Side-chain swaps in a minibinder against YxaF

The binder covers a largely helical surface of YxaF, a putative HTH-type transcriptional regulator. Nonpolar and charged side chains lie close together there, and loops add to the site. The binder itself is a chain of 63 residues with three helices. All structures and binding outcomes described here are computed predictions, and none comes from an experiment.

Target sequence: MIETTLRLIQARGLHGVSLNDILSESGAPRGSLYFHFPGGKETLVLEAMQAGIDEASQALRESLAQGTTPAEGVRLFFRAASAEMTDSEYRFGCPVAPIILDAPEVSSELAAACRAALEDWTRMYHDVLLAAGLAPARAERLARMIVACLEGALIMARSQQASSIITEVGEEVSEQVAAALAKK

Starting binder sequence: GSRFFYFEVAAELFEILRDAEENGDLDEDFDRFQPEVIRAIREGDRRAVRRIIDDYLERRARR

Predicted structure:
């Protein structure tokens, strides 16, 4: 069963594999998959996820407030993430991304929490950029870019065992923010 | 680090769950572990969260 699940995910991606696909190909009884995923497991992950999201949101808020400009605030947050990647010996990562990619169908509550987190973080960047004088549409596009770049940098840094990727991406993102603000 | 403690806990718990499911190790010990760590998370007790997880992992390693 577990080997069949991994093979299907590798061949089709998590979103291309249904419960019925796994059961049909493995030959396992329908009940055996439910046995491995009791209802209480989602609560454990959801509780830790929500606490982690709140903690990360506070860290982002602090970095943005500490920066003398939005660009510096962004740079500070990327540096904080890079330091955590090194300090965790490359075990650190945003659990939101793998949950959305690997297991969003396991729990609608968990998927909703992950979507809300990405939306909230995007809004935090957007609000700071808007307050600094960017036009609403530009602020929204830059905020989305910042979130996407950080998530991508975390994945790459962990995969390549190189936290410098996070700071390098952060410098480029910060320069784009600064350039946009200079033109306003 | 302390700025991302629960973020790292979430990632660790997700890996614990996946490993336990791959090896079929979800049992009575896991059923006791889960409510204890959830309570500690809700109370904001970082030391208890770390201790409960470490104790669980040590028990699994002895098997």
């Amino acid at each position: 069963m577990i080997e069949t699940t991994l093979r299907l995910i590798q061949a089709r991606g998590l979103h291309g594999v249904s419960l019925n696909d796994i059961l049909s190909e493995s030959g396992a009884p329908r009940g055996s998959l439910y046995f491995h995923f009791p209802g209480g497991k989602e609560t454990l992950v959801l509780e830790a996820m929500q606490a982690g999201i709140d903690e990360a949101s506070q860290a982002l808020r602090e970095s943005l407030a500490q920066g003398t400009t939005p660009a510096e605030g962004v740079r500070l947050f990327f540096r904080a993430a890079s330091a955590e990647m090194t300090d965790s010996e490359y075990r650190f990562g945003c659990p939101v991304a793998p949950i959305i990619l690997d297991a969003p169908e396991v729990s609608s509550e968990l998927a909703a929490a992950c979507r809300a987190a990405l939306e909230d973080w995007t809004r935090m960047y957007h609000d700071v950029l808007l307050a600094a004088g960017l036009a609403p549409a530009r602020a929204e596009r830059l905020a989305r870019m910042i979130v996407a770049c950080l998530e991508g940098a975390l994945i790459m840094a962990r995969s390549q065992q190189a936290s410098s990727i996070i700071t390098e991406v952060g410098e480029e993102v910060s320069e784009q923010v600064a350039a946009a603000l200079a033109k306003k | 680090g302390s700025r991302f403690f629960y973020f790292e806990v979430a990632a660790e718990l997700f890996e614990i769950l996946r490993d336990a499911e791959e090896n079929g190790d979800l049992d009575e010990d896991f059923d006791r572990f889960q409510p204890e760590v959830i309570r500690a998370i809700r109370e904001g007790d970082r030391r208890a969260v770390r201790r409960i997880i470490d104790d669980y992992l040590e028990r699994r390693a002895r098997r």

Each mutant is made from the best design so far, called the incumbent, and is compared with it. Swaps are always in the binder.

1. With Arg3Phe in place, the binder is predicted to far outperform the starting design. In the loop before helix 1, the arginine forms a salt bridge with target Glu62 and hydrogen bonds to Ser63 and the backbone of Ala59. The phenylalanine instead settles among target Glu55, Ala56, Ala59, Phe77, Ala80, Ala81 and Glu84, with a backbone hydrogen bond to Glu84. The binder shifts, and its Phe4 trades target Ala56 and Phe92 for Met85 and Gly93. A hollow lined with alanines and an aromatic ring probably rewards nonpolar burial more than polar bonds at its rim. This mutant becomes the incumbent.

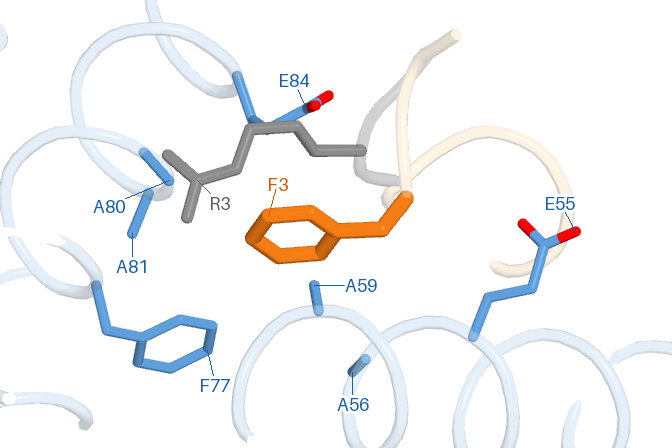
Arg3Phe is shown with the old binder laid onto the new pose, the old side chain gray, the new one orange, and target residues including Ala56, Phe77 and Glu84 blue. Throughout, dashed lines are the polar contacts of just the one model drawn; the text counts only contacts that most of the models share.

2. Against the target, Leu26Met makes for an essentially unchanged binder in the model. The leucine, in the loop after helix 1, has no consistent contact with the target, whereas methionine reaches target Lys41. Contact between two flexible side chains may be worth little, and the incumbent stays.

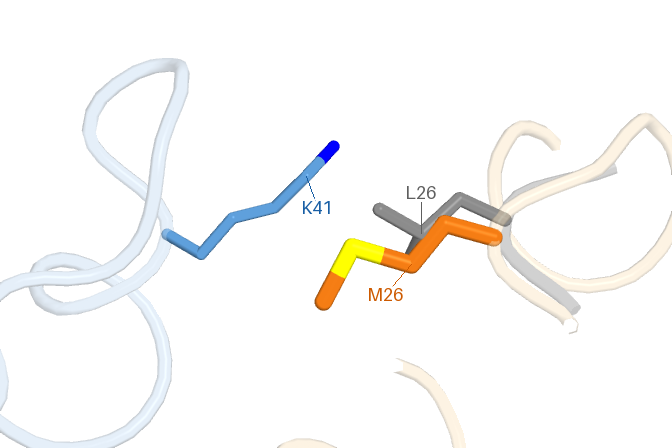
Leu26Met is shown beside target Lys41.

3. The mutant carrying Phe4Met and Tyr6Gly loses predicted affinity. Both positions lie in helix 1. Phe4 rests against target Glu84, Met85 and Gly93, of which methionine retains only Glu84. Tyr6 lies against target Ala51 and Glu55, while glycine offers just a backbone hydrogen bond to Glu55. Reduced packing is a likely cause, and glycine may also loosen the helix, but the effects of the swaps cannot be separated. Neither is kept.

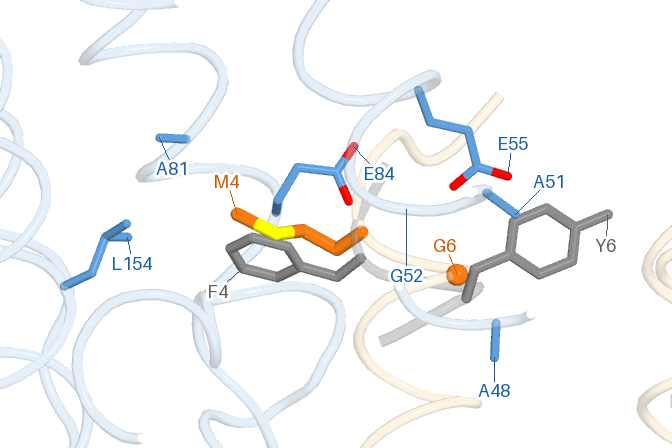
Phe4Met and Tyr6Gly are shown with target residues including Ala51, Glu55 and Glu84.

4. With Phe14Arg in place, the binder is expected to match the incumbent. The ring, in helix 1, touches target Tyr34 and Val45. Arginine keeps Val45, reaches target Ile99 and forms a salt bridge with Asp102, while binder Gln34 loses touch with target Leu44. The long arginine stem and its ion pair may roughly repay the lost packing. Phe14 stays.

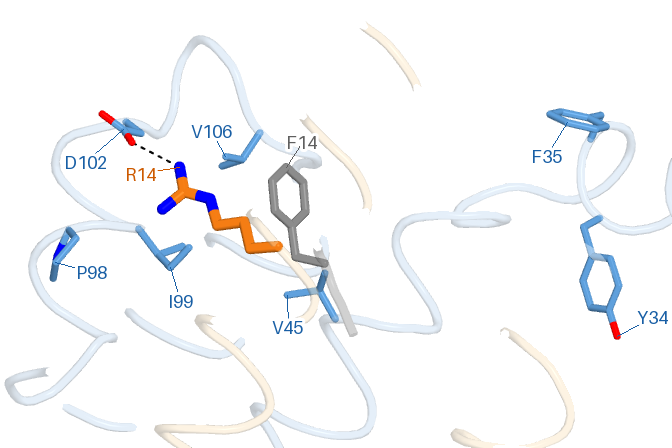
Phe14Arg is shown with target residues including Tyr34, Val45, Ile99 and Asp102.

5. Together, Tyr6Phe and Phe14Leu make for a binder of about the same computed strength. Phenylalanine at position 6 covers target Ala51 and Glu55 as tyrosine does, suggesting that the hydroxyl is dispensable. Leucine at position 14 gives up target Tyr34 but holds Val45, so a ring seems unnecessary there. The incumbent is retained.

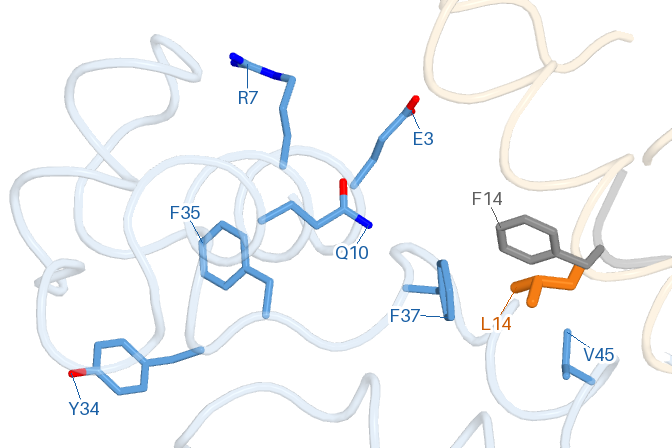
Phe14Leu is shown with target residues including Tyr34, Phe37 and Val45.

6. The Ala11Leu mutant keeps its predicted affinity. Alanine in helix 1 meets target Phe92, and the larger leucine meets target Pro95 instead. One nonpolar contact replaces another, which may be why the added bulk brings no advantage. The swap is set aside.

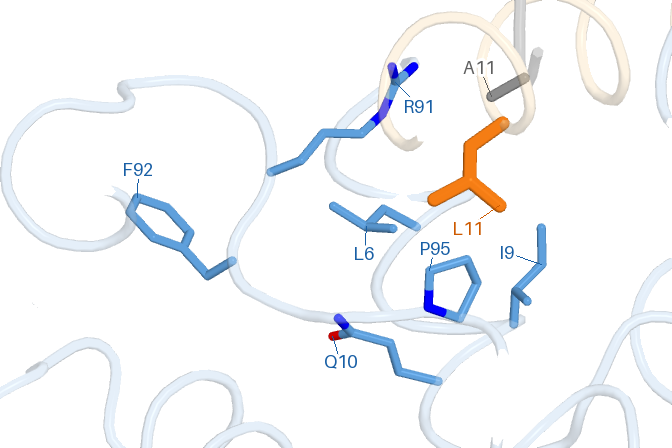
Ala11Leu is shown with target residues including Arg91, Phe92 and Pro95.

7. With Ile38Met in place, the modelled binder is about level with the incumbent. Isoleucine in helix 2 sits against target Leu44 and Glu47, and methionine keeps both while extending to Thr43. Target Leu44 also gains binder Val37 as a neighbor and loses binder Gln34. This patch appears to accept either nonpolar shape, and Ile38 remains.

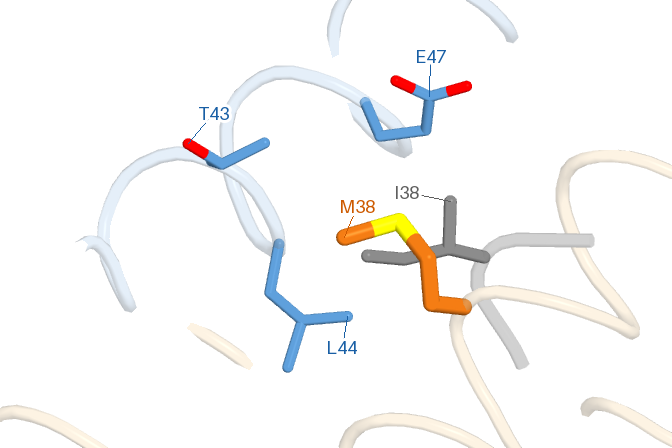
Ile38Met is shown with target Thr43, Leu44 and Glu47.

8. Against the target, Gln34Glu is predicted to make a better binder. The glutamine in helix 2 leans on target Leu44. Glutamate lies along target Lys41 and forms a salt bridge with it, while binder Phe30 picks up the contact with Leu44. Because glutamine and glutamate are nearly the same size, the complementary charge is the likely source of the gain. Glu34 joins Phe3 in the incumbent.

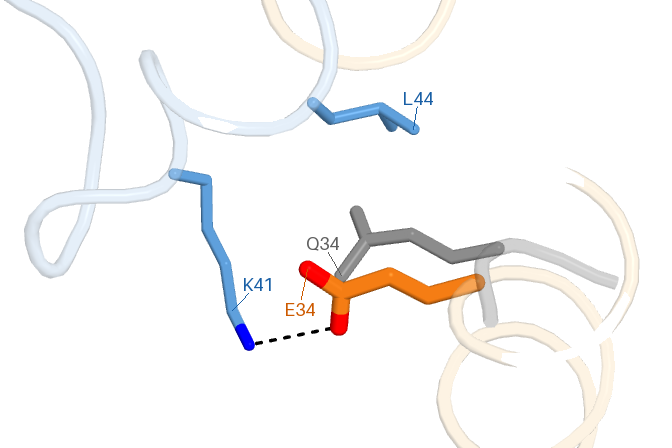
Gln34Glu is shown with target Lys41 and Leu44.

9. The Arg50Val mutant holds its computed affinity. The arginine in helix 3 has no lasting partner on the target, and valine only grazes target Thr5. Although the binder shifts, this position seems too peripheral to matter much. The swap is not carried forward.

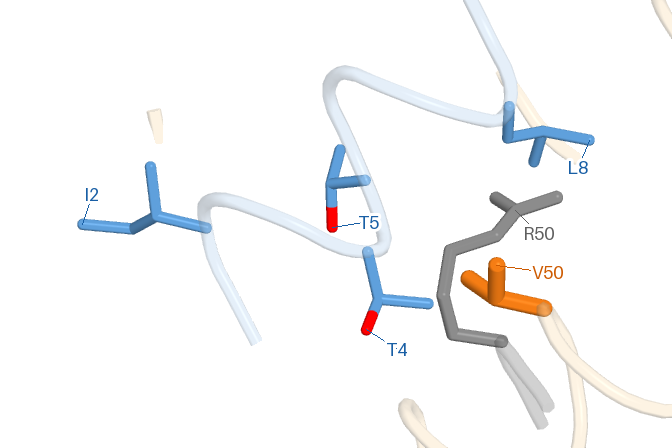
Arg50Val is shown with target Ile2, Thr4, Thr5 and Leu8.

10. With Glu34Ile in place, the binder is predicted to fall far below the incumbent. Isoleucine touches target Lys41 and Leu44 but cannot form glutamate's salt bridge. The binder moves, its Val37 replaces its Phe30 against target Leu44, and its Asp31 pairs with target Lys41. That substitute ion pair does not make up the loss, which suggests that the lysine is best met from position 34. Glu34 stays.

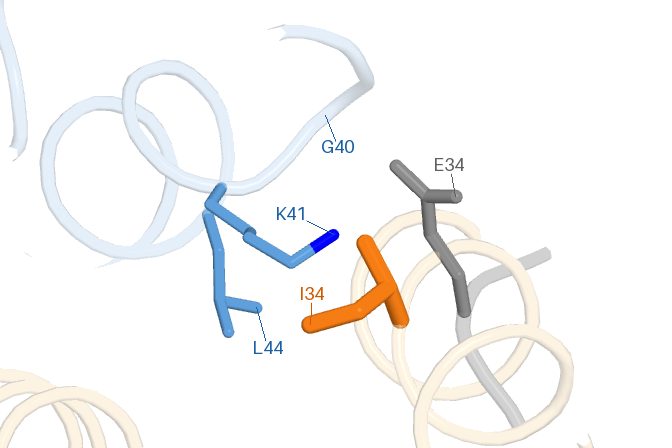
Glu34Ile is shown with target Gly40, Lys41 and Leu44.

11. Combined, Phe3Gly and Arg46His make for a worse binder in the prediction. Glycine preserves the backbone hydrogen bond to target Glu84 but vacates the hollow around target Ala56, Phe77 and Ala80. In helix 3, histidine replaces the salt bridge to target Glu55 with a hydrogen bond. The missing ring plausibly accounts for much of the decline, though the lost charge may contribute too. Both swaps are dropped.

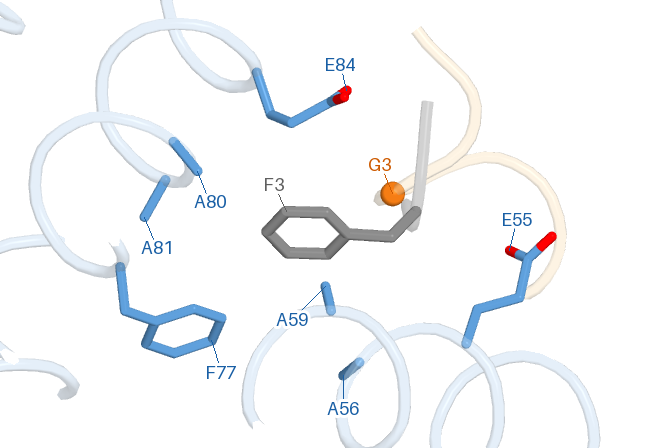
Phe3Gly is shown with target residues including Ala56, Phe77, Ala80 and Glu84.

12. The mutant with Phe3Arg and Arg18Ala loses modelled affinity. Of the ring's target partners, arginine retains only Ala59. The binder shifts, and its Phe4 leaves target Met85 and Gly93 for Ala56, partly reversing the rearrangement in the first mutant. Alanine at position 18, in helix 1, also gives up a contact with target Phe35. The first mutant points to position 3 as the probable cause, although Arg18Ala is not tested alone. The incumbent stands.

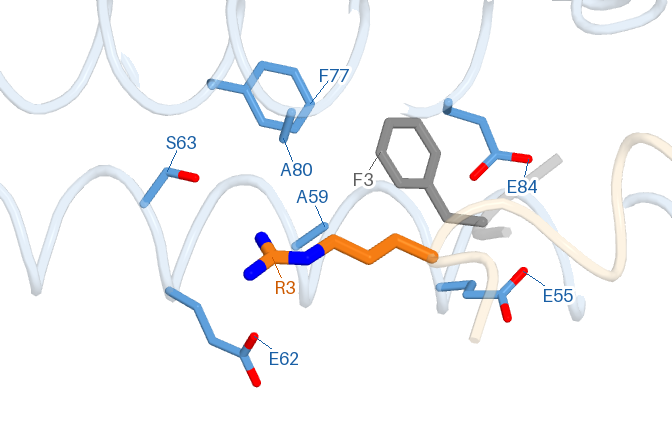
Phe3Arg is shown with target residues including Ala59, Glu62, Ser63 and Phe77.

13. With Arg18Lys in place, the binder is computed to match the incumbent. Both side chains are long and positively charged, and both rest on target Phe35, so they appear interchangeable here. Arg18 is retained.

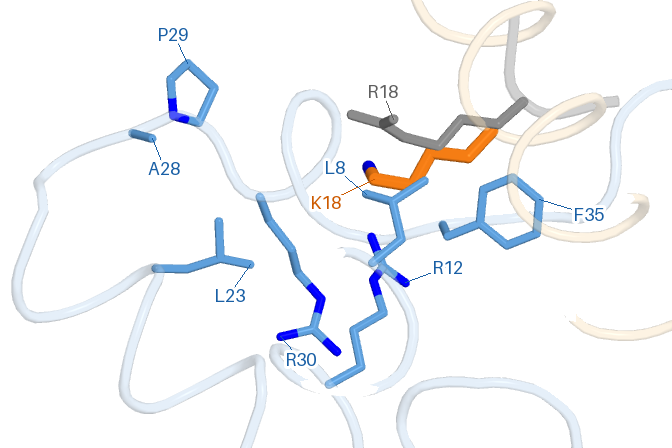
Arg18Lys is shown with target residues including Pro29, Arg30 and Phe35.

14. Against the target, Glu8Gln and Gly44Arg together are expected to make a better binder. Position 8, in helix 1, touches target Phe92 before and after losing its charge. The glycine, in the loop between helices 2 and 3, has no regular contact, whereas arginine lies across target Ala51 and forms a salt bridge with Asp54. These new contacts offer the most visible explanation, but removing a negative charge near an acidic surface could also help, and neither swap is isolated. Both enter the incumbent.

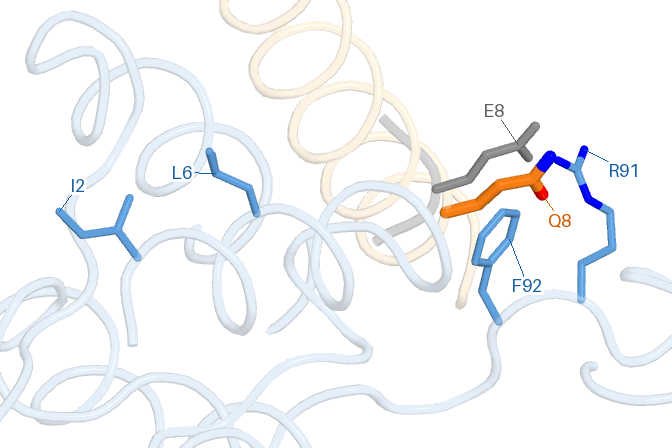
Glu8Gln is shown with target Ile2, Leu6, Arg91 and Phe92.

15. The Phe14Tyr mutant keeps roughly the same predicted affinity. In the current incumbent, Phe14 sits against target Phe37 and Val45, and tyrosine only brushes them. The lighter contact carries no evident cost, consistent with the tolerance of arginine and leucine at this position. The incumbent is unchanged.

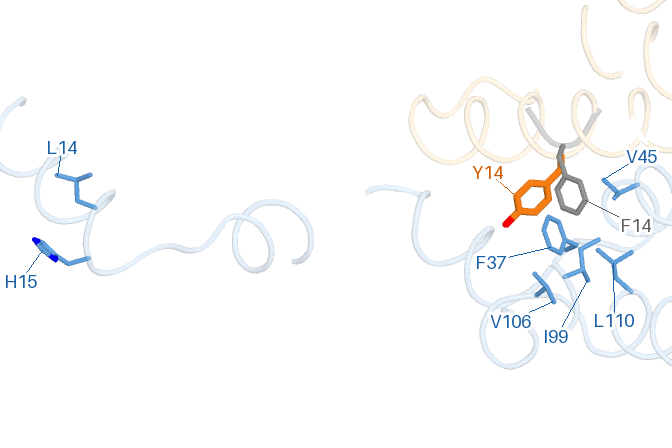
Phe14Tyr is shown with target residues including Phe37, Val45 and Ile99.

The best design overall is mutant 14, which carries Arg3Phe, Glu8Gln, Gln34Glu and Gly44Arg. It is predicted to bind far better than the starting design, and its interface is modelled with confidence.

Final binder sequence: GSFFFYFQVAAELFEILRDAEENGDLDEDFDRFEPEVIRAIRERDRRAVRRIIDDYLERRARR

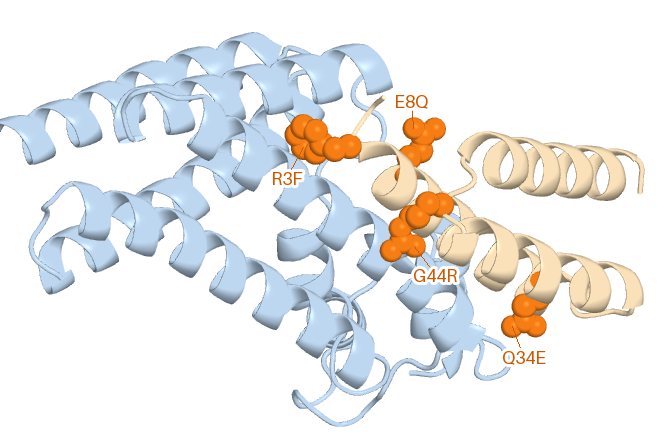
The final complex is shown with the target pale blue, the binder pale orange, and the side chains introduced by Arg3Phe, Glu8Gln, Gln34Glu and Gly44Arg as orange spheres.

The predictions favor a binder with a nonpolar anchor and well-placed charges. The anchor is phenylalanine at position 3, which fills the hollow formed by target Ala56, Ala59, Phe77, Ala80 and Ala81. Rings at binder positions 4 and 6 extend the packing and are favored at least as a pair, with either tyrosine or phenylalanine serving at 6. Binder Phe7, Ala10, Leu13 and Leu17 continue this nonpolar face, although no mutant tests them.

Among the charges, the clearest preference is for glutamate at binder position 34, opposite target Lys41. The target's acidic Glu47, Asp54 and Glu55 are met by binder Arg42, Arg44 and Arg46, respectively. Support for these is less direct, since Arg42 is never varied, Arg44 arrives with Gln8, and Arg46 is changed only alongside position 3.

Binder positions 11, 14, 18, 26, 38 and 50 each accept at least one alternative with little predicted effect, so an extra contact need not mean a gain. The changes to avoid, according to the predictions, are arginine or glycine at position 3, removal of both rings at positions 4 and 6, and a nonpolar side chain such as isoleucine in place of the acid at position 34.